# Side-chain replacements in a nanobody against a phage tail protein

The target is a phage tail protein from Lachnospiraceae, possibly a single domain of it.

Target sequence: MAKVYKTKSGDTWDIVAKEVYGDELYTSFLMGNNQKYLDYFIFPEGLLLEIQDKPDNDDDFLPDWRR

Starting nanobody, numbered sequentially along the chain: QVQLQESGGGLVQAGGSLRLSCAASGQTFGLVIMGWFRQAPGKEREFVALILMREGSTYYADSVQGRFTISRDNAETTVYLQMNSLKPEDTAVYYCAALVRDLRDRSRYSLYWGQGTQVTVSS

Computed backbone of the complex, before any changes:
């Protein structure tokens, strides 16, 4: 079950990754799951980002959706 | 403060290639994302490509996927846009953009834009 994050004005991809996954290293995971919003470097209020469960292992580069 | 200097634009025949460069200078340690946008006359500015500076991940607009490649130099302050198989609809002013995180106030981010470089693709 995917969660949804509603952006705040001034959010960035790495701020949101830190907020929802606890670590800015998940920035590319977040971006890869929300590619329709890549034209935003700084978010306005109210965009709905899909929050997929983070990968099983912090050292594992293979995202679960790649299977 | 970050300054972005674009270069490499020009006139090219359809099917041809151009390579754009964007050099970032100033306080560049906090670069997060660099990328390219474009704007044709009378149209909204549209996303073209970006690179995530930490890990080098790249993303492209559907309209350029497979034809354009974004890359960066070893110093990670200059990005390039290699544009192949150019079409008349690629004609636009191309803008470099950079998202920079402030080193002293790490909650602050700033978005910087270059001056733009004209790309014209003739049929």
């Amino acid at each position: 079950m995917a969660k949804v994050y509603k952006t705040k004005s001034g959010d960035t991809w790495d701020i949101v990754a830190k907020e929802v996954y606890g670590d800015e290293l998940y920035t590319s995971f977040l971006m890869g799951n929300n590619q329709k919003y890549l034209d935003y470097f700084i978010f306005p209020e109210g965009l709905l980002l899909e929050i997929q469960d983070k990968p099983d292992n912090d050292d594992d580069f293979l995202p679960d959706w790649r299977r | 403060q970050v300054q972005l200097q674009e270069s490499g634009g020009g006139l090219v025949q359809a099917g041809g290639s151009l390579r754009l460069s964007c050099a970032a200078s100033g306080q560049t340690f906090g670069l997060v994302i660099m990328g390219w946008f474009r704007q044709a006359p009378g149209k909204e500015r549209e996303f073209v490509a970006l690179i995530l500076m930490r890990e080098g991940s790249t993303y492209y607009a559907d309209s350029v996927q497979g034809r354009f490649t974004i890359s960066r130099d070893n110093a990670e302050t200059t990005v390039y846009l290699q544009m192949n198989s150019l079409k008349p609809e690629d004609t636009a002013v191309y803008y470099c953009a950079a998202l920079v995180r402030d080193l002293r106030d790490r909650s602050r981010y700033s978005l910087y834009w270059g001056q733009g470089t004209q790309v014209t693709v003739s049929s």

All structures and binding outcomes here are computed predictions, not measurements.

## Step 1: L99N

The binder's L99, in CDR3, rests against target T12, F41 and I42. Is L99N predicted to be an improvement or a regression over the starting design?

Result: A large regression, so L99 stays. The variant cannot be placed reliably on the target. A polar amide is probably a poor substitute for leucine beside hydrophobic F41 and I42.

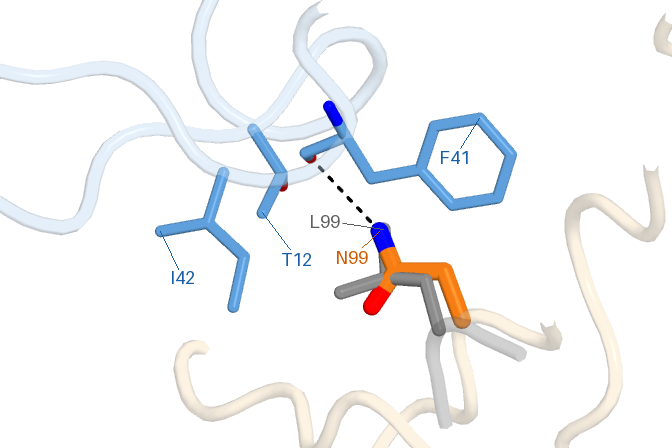
L99N beside target T12, F41 and I42, with the old side chain gray, the new one orange and target residues blue. Each close-up shows one of several predicted models, with close polar atoms joined by dashes; the text counts only contacts that most of the models share.

## Step 2: S57T

In the binder's CDR2, S57 only grazes target S28. State whether S57T is favourable or unfavourable for predicted binding.

Result: Favourable, and this variant becomes the running best. T57 sits against S28, and binder Y59 gains a hydrogen bond to the backbone of target G32. Threonine's extra methyl group may fill a small gap beside this helix.

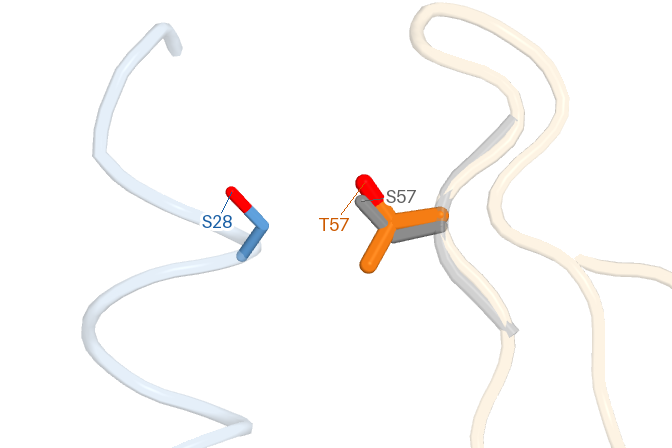
S57T beside target S28.

## Step 3: L99I

Binder L99 still touches target T12, F41 and I42. If we make L99I, do we lose predicted affinity?

Result: Yes, it falls sharply, and leucine is kept. No dependable binding arrangement emerges. Isoleucine is similarly hydrophobic but branches closer to the backbone, which suggests that shape matters here.

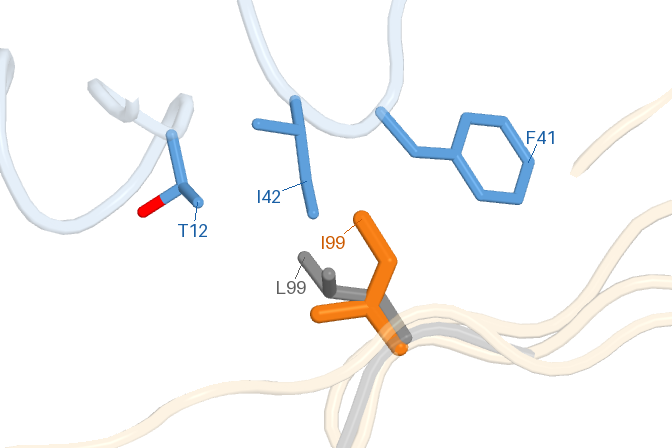
L99I, laid onto the earlier design's pose, with target T12, F41 and I42.

## Step 4: L111G

The binder's L111, in CDR3, lies against target F41. In modelled binding, is L111G an improvement or a regression over the running best?

Result: A large regression, and it is dropped. The binder's position becomes uncertain. Glycine removes the side chain covering F41 and may also loosen the loop.

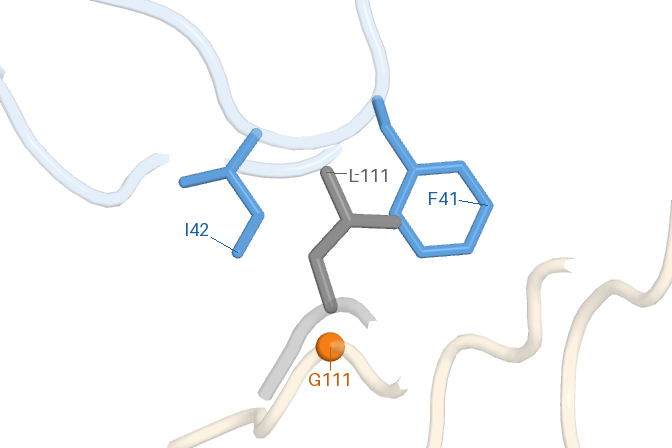
L111G near target F41 and I42.

## Step 5: Y109K

Binder Y109, in CDR3, contacts target T12, D14 and I15 and hydrogen-bonds to D14. Is Y109K expected to be favourable or unfavourable for binding?

Result: Strongly unfavourable, so Y109 remains. K109 reaches only T12, and binder E55 loses its hydrogen bond to target S28. Lysine forms no salt bridge with D14, and its flexible chain probably cannot replace the ring's broad surface.

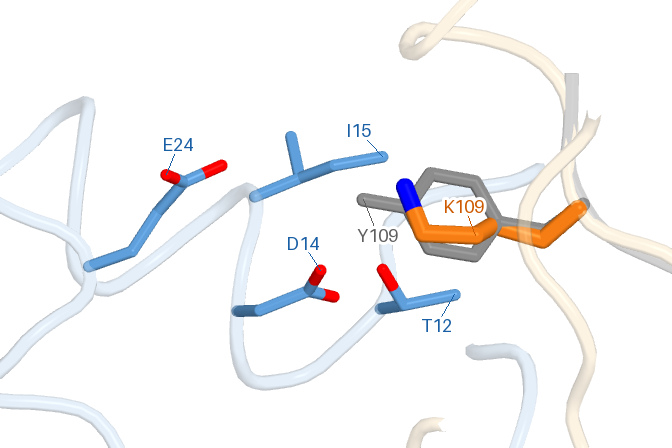
Y109K with target T12, D14, I15 and E24.

## Step 6: L99F

L99F puts an aromatic ring where the binder's leucine meets target T12, F41 and I42. Do we lose predicted affinity?

Result: Yes, a great deal, and the running best stands. The modelled complex is unreliable. The ring may be too bulky or rigid for the space leucine occupies.

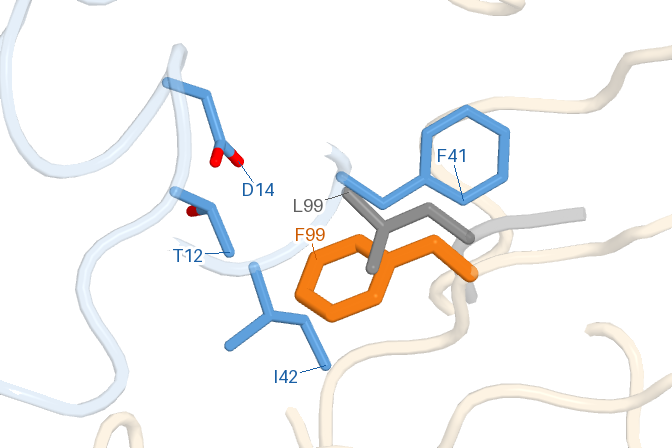
L99F with target T12, D14, F41 and I42.

## Step 7: G35S

Binder G35, in CDR1, makes only marginal contact with target F41. Is G35S a predicted improvement or regression in binding?

Result: A regression, so glycine stays. S35 now presses against F41, but binder A97 loses its contact with that ring. Even a small side chain may crowd F41 out of its preferred position.

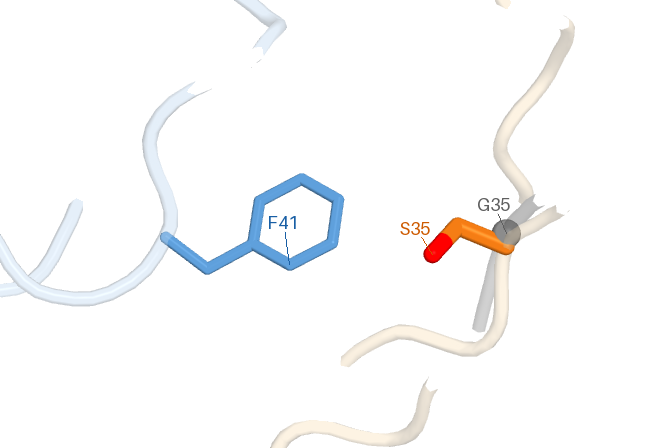
G35S beside target F41.

## Step 8: Y59F

Binder Y59, in CDR2, lies against target M31, G32, Q35 and L38 and hydrogen-bonds to the backbone of S28 and G32. State whether Y59F is favourable or unfavourable for computed binding.

Result: Favourable, and it joins S57T in the running best. F59 gives up the hydrogen bonds but keeps the other contacts and also rests on S28. The ring seems to be what matters, and the hydroxyl's bonds may not have repaid the cost of taking it out of water.

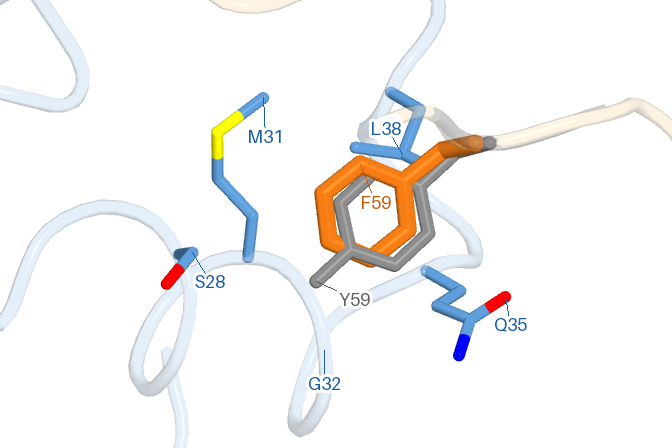
Y59F with target S28, M31, G32, Q35 and L38.

## Step 9: F59E

The binder's F59 now covers target S28, M31, G32, Q35 and L38. If we make F59E, do we lose predicted affinity?

Result: Yes, it drops steeply, and F59 is retained. No trustworthy placement is found. Glutamate probably fails because it removes the ring and puts a charge against nonpolar M31 and L38.

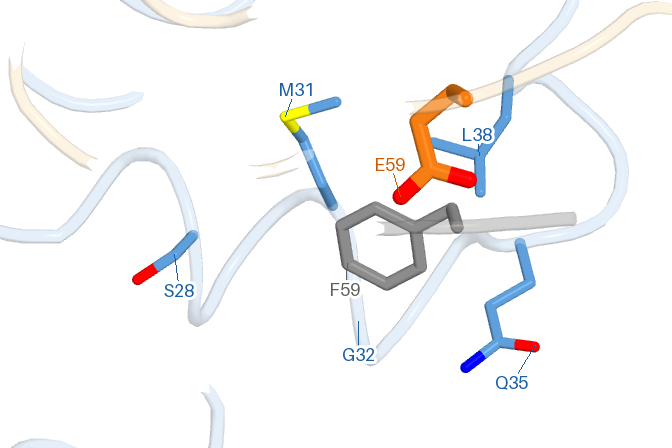
F59E with target S28, M31, G32, Q35 and L38.

## Step 10: L50G + L99S

Binder L50, in CDR2, touches target M31, L38 and F41, while binder L99 touches T12, F41 and I42. Is L50G + L99S predicted to improve on the running best or fall behind it?

Result: It falls far behind, and neither replacement is kept. The binding arrangement is unresolved. Both strip hydrophobic surface from around F41, but their separate effects are unknown.

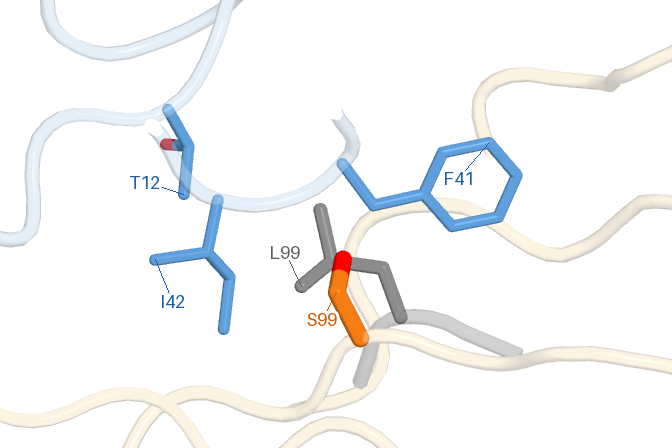
L99S with target T12, F41 and I42.

## Step 11: I33V + F59I

Binder I33, in CDR1, contacts target F41, and binder F59 spans S28, M31, G32, Q35 and L38. Is I33V + F59I favourable or unfavourable for modelled binding?

Result: Very unfavourable, and the pair is discarded. The binder has no well-defined position. Both side chains stay hydrophobic but shrink, possibly leaving gaps, and either or both could be responsible.

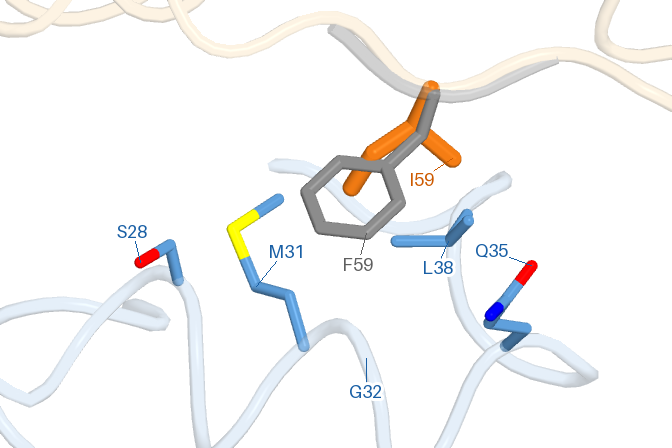
F59I, laid onto the earlier design's pose, with target S28, M31, G32, Q35 and L38.

## Step 12: I33W + L99E

Binder I33 and L99 both touch target F41, with L99 also reaching T12 and I42. If we make I33W + L99E, is affinity expected to fall?

Result: Yes, by a wide margin, so both original residues stay. The complex cannot be modelled with confidence. Tryptophan may crowd F41 and glutamate may bury a charge, though this step cannot separate the two.

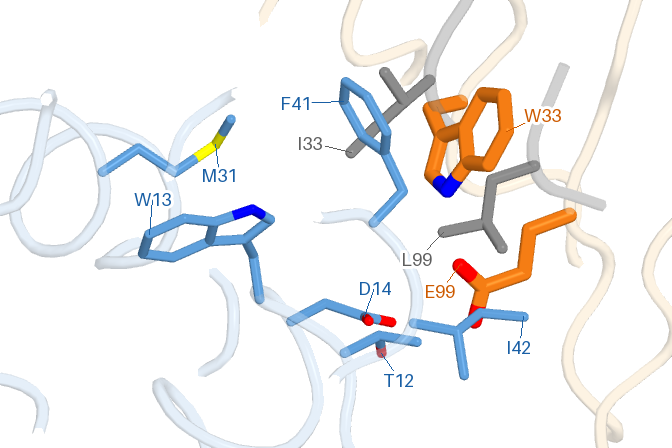
I33W + L99E with target T12, W13, D14, M31, F41 and I42.

## Step 13: L99Y

L99Y swaps the binder leucine against target T12, F41 and I42 for a ring bearing a hydroxyl. For predicted binding, is this an improvement or a regression?

Result: A large regression, and the running best is unchanged. As with phenylalanine, no reliable arrangement appears, consistent with a site that accommodates rings poorly.

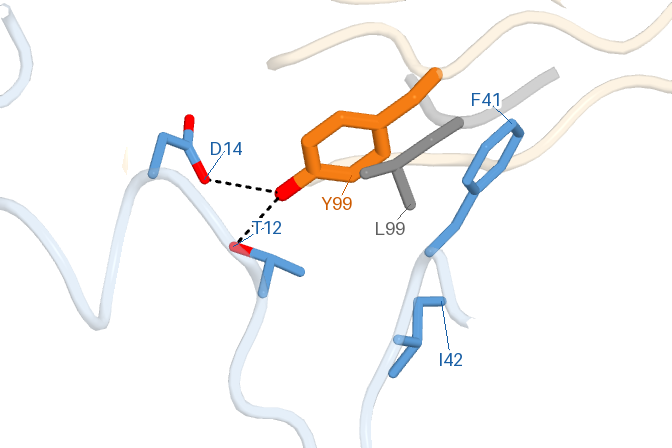
L99Y with target T12, D14, F41 and I42.

## Step 14: E55D + L111Q

In the running best, binder E55 of CDR2 only brushes target L25 and S28, and binder L111 rests on F41. State whether E55D + L111Q is favourable or unfavourable for predicted binding.

Result: Favourable, and both replacements enter the running best. D55 hydrogen-bonds to S28, Q111 keeps the F41 contact, and binder R54 gains contact and a salt bridge with target E24. Meanwhile, binder L50 loses touch with F41, and F59 with S28. The shorter acid may settle CDR2 against the target, but neither replacement is tested alone, so the credit belongs to the pair.

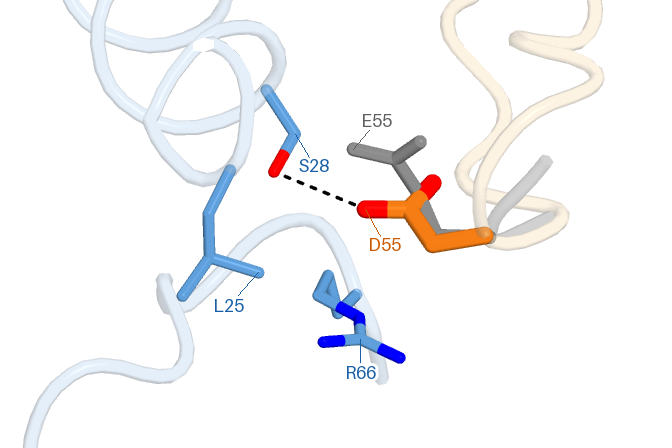
E55D with target L25, S28 and R66.

## Step 15: Q111Y

Binder Q111 lies against target F41. If we make Q111Y, do we lose computed affinity?

Result: Yes, heavily, so Q111 stays. Y111 still touches F41, and the contacts do not explain the loss. A medium-sized side chain may simply fit better than a ring.

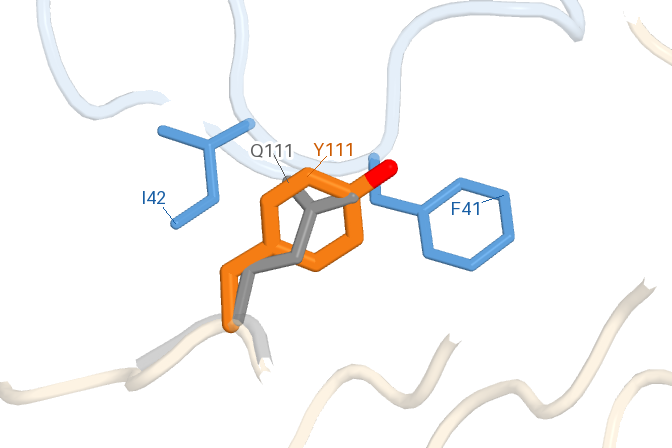
Q111Y near target F41 and I42.

## Step 16: A98G

Binder A98, in CDR3, has only a glancing contact with target F41. In predicted binding, is A98G an improvement or a regression over the running best?

Result: Neither; it performs about on par and is not carried forward. G98 is just as marginal to F41, suggesting that alanine's methyl group contributes little.

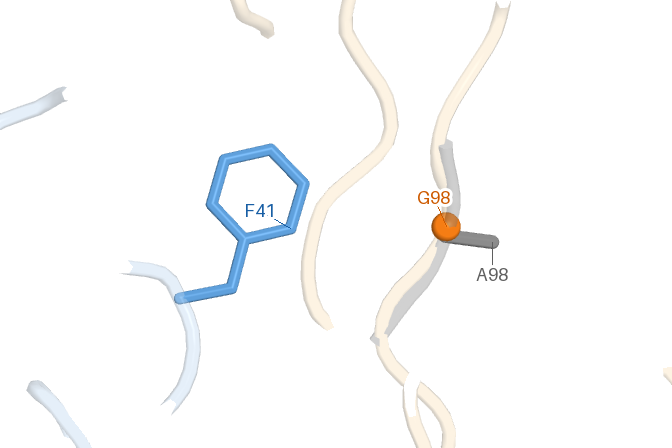
A98G near target F41.

## Step 17: L99H + Y109P

Binder L99 meets target T12, F41 and I42, while binder Y109 meets T12, D14 and I15 and hydrogen-bonds to D14. Is L99H + Y109P expected to be favourable or unfavourable for binding?

Result: Highly unfavourable, and neither is adopted. H99 keeps T12 and F41 and hydrogen-bonds to D14, but loses I42. P109 touches only T12 and I42. Elsewhere in the binder, V32 reaches D14, R101 forms a salt bridge with it, and Q111 reaches I42. These new contacts apparently cannot make up for the combined loss of leucine and tyrosine.

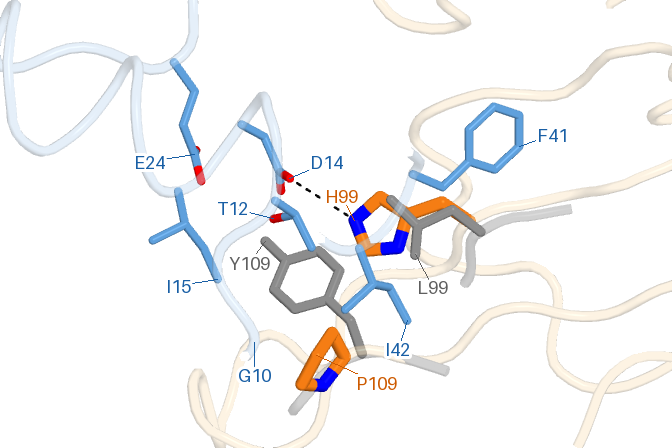
L99H + Y109P with target G10, T12, D14, I15, E24, F41 and I42.

## Step 18: L99I

The running best has gained Y59F and E55D + L111Q since step 3, and its L99 still contacts target T12, F41 and I42. If we make L99I now, do we lose predicted affinity?

Result: Yes, it again falls sharply, and L99 stays. This time I99 is placed against the same target residues, and binder L50 regains F41. The contacts do not account for the drop, though isoleucine's branching may fit less well.

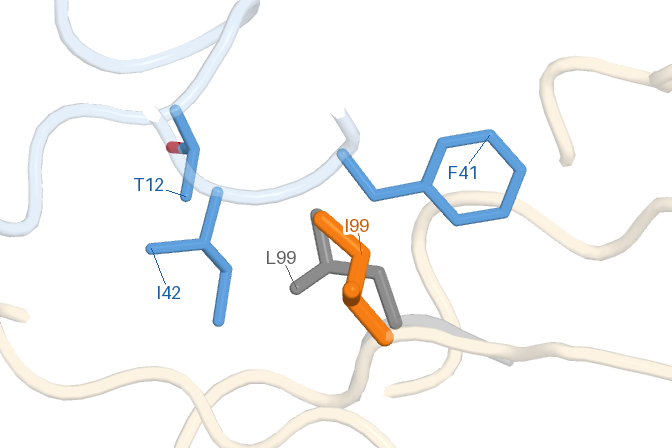
L99I with target T12, F41 and I42.

## Step 19: T58N + Y109D

Binder T58, in CDR2, has no consistent contact with the target, whereas binder Y109 touches T12, D14 and I15 and hydrogen-bonds to D14. Is T58N + Y109D a predicted improvement or regression in binding?

Result: A regression, and the pair is set aside. N58 likewise makes no lasting contact, and D109 only skims T12 and I42. Binder R101 gains a hydrogen bond to T12 and a salt bridge with D14, and L50 regains F41. However, binder R54 and R101 lose their salt bridges with target E24, and D55 loses its bond to S28. Replacing the ring with an acid near D14 is a plausible cause, although T58N may contribute.

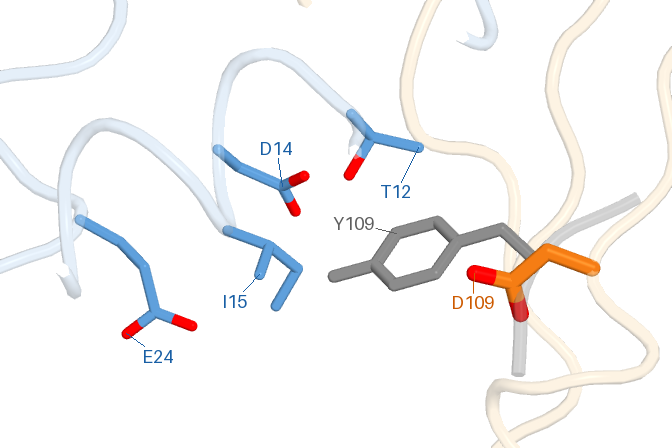
Y109D with target T12, D14, I15 and E24.

## The overall best design

The design from step 14 carries E55D + S57T + Y59F + L111Q. Its modelled interface is confident, and it is predicted to bind far better than the starting nanobody.

Final sequence: QVQLQESGGGLVQAGGSLRLSCAASGQTFGLVIMGWFRQAPGKEREFVALILMRDGTTFYADSVQGRFTISRDNAETTVYLQMNSLKPEDTAVYYCAALVRDLRDRSRYSQYWGQGTQVTVSS

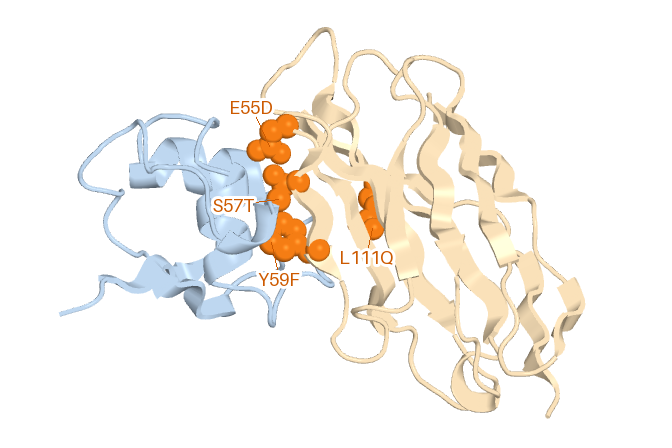
The whole final complex, with the target pale blue, the binder pale orange and side chains that differ from the start as orange spheres.

## What this target wants from a binder

The predictions favour a close, mostly hydrophobic fit around the target's loop residue F41, supplied by binder I33, F37, A97, L99 and Q111. Leucine is preferred at 99, since every variant that replaces it fares far worse. Glycine is favoured over serine at 35. Position 111 accepts leucine or, alongside E55D, glutamine, but not glycine or tyrosine.

Along the target's T27 to L38 stretch, the predictions favour phenylalanine at binder position 59 and threonine at 57, with F47, L50 and L52 adding nonpolar contacts. Tyrosine is preferred at binder position 109, where it covers target T12 and I15 and hydrogen-bonds to D14. Binder R54 and R101 pair with target E24, and D55 bonds to S28, though these links are not tested individually.

The modelled outcomes argue against charged replacements for the rings at 59 and 109, and against extra bulk or large gaps around F41. They also show that a new contact or a conservative replacement does not guarantee better predicted binding.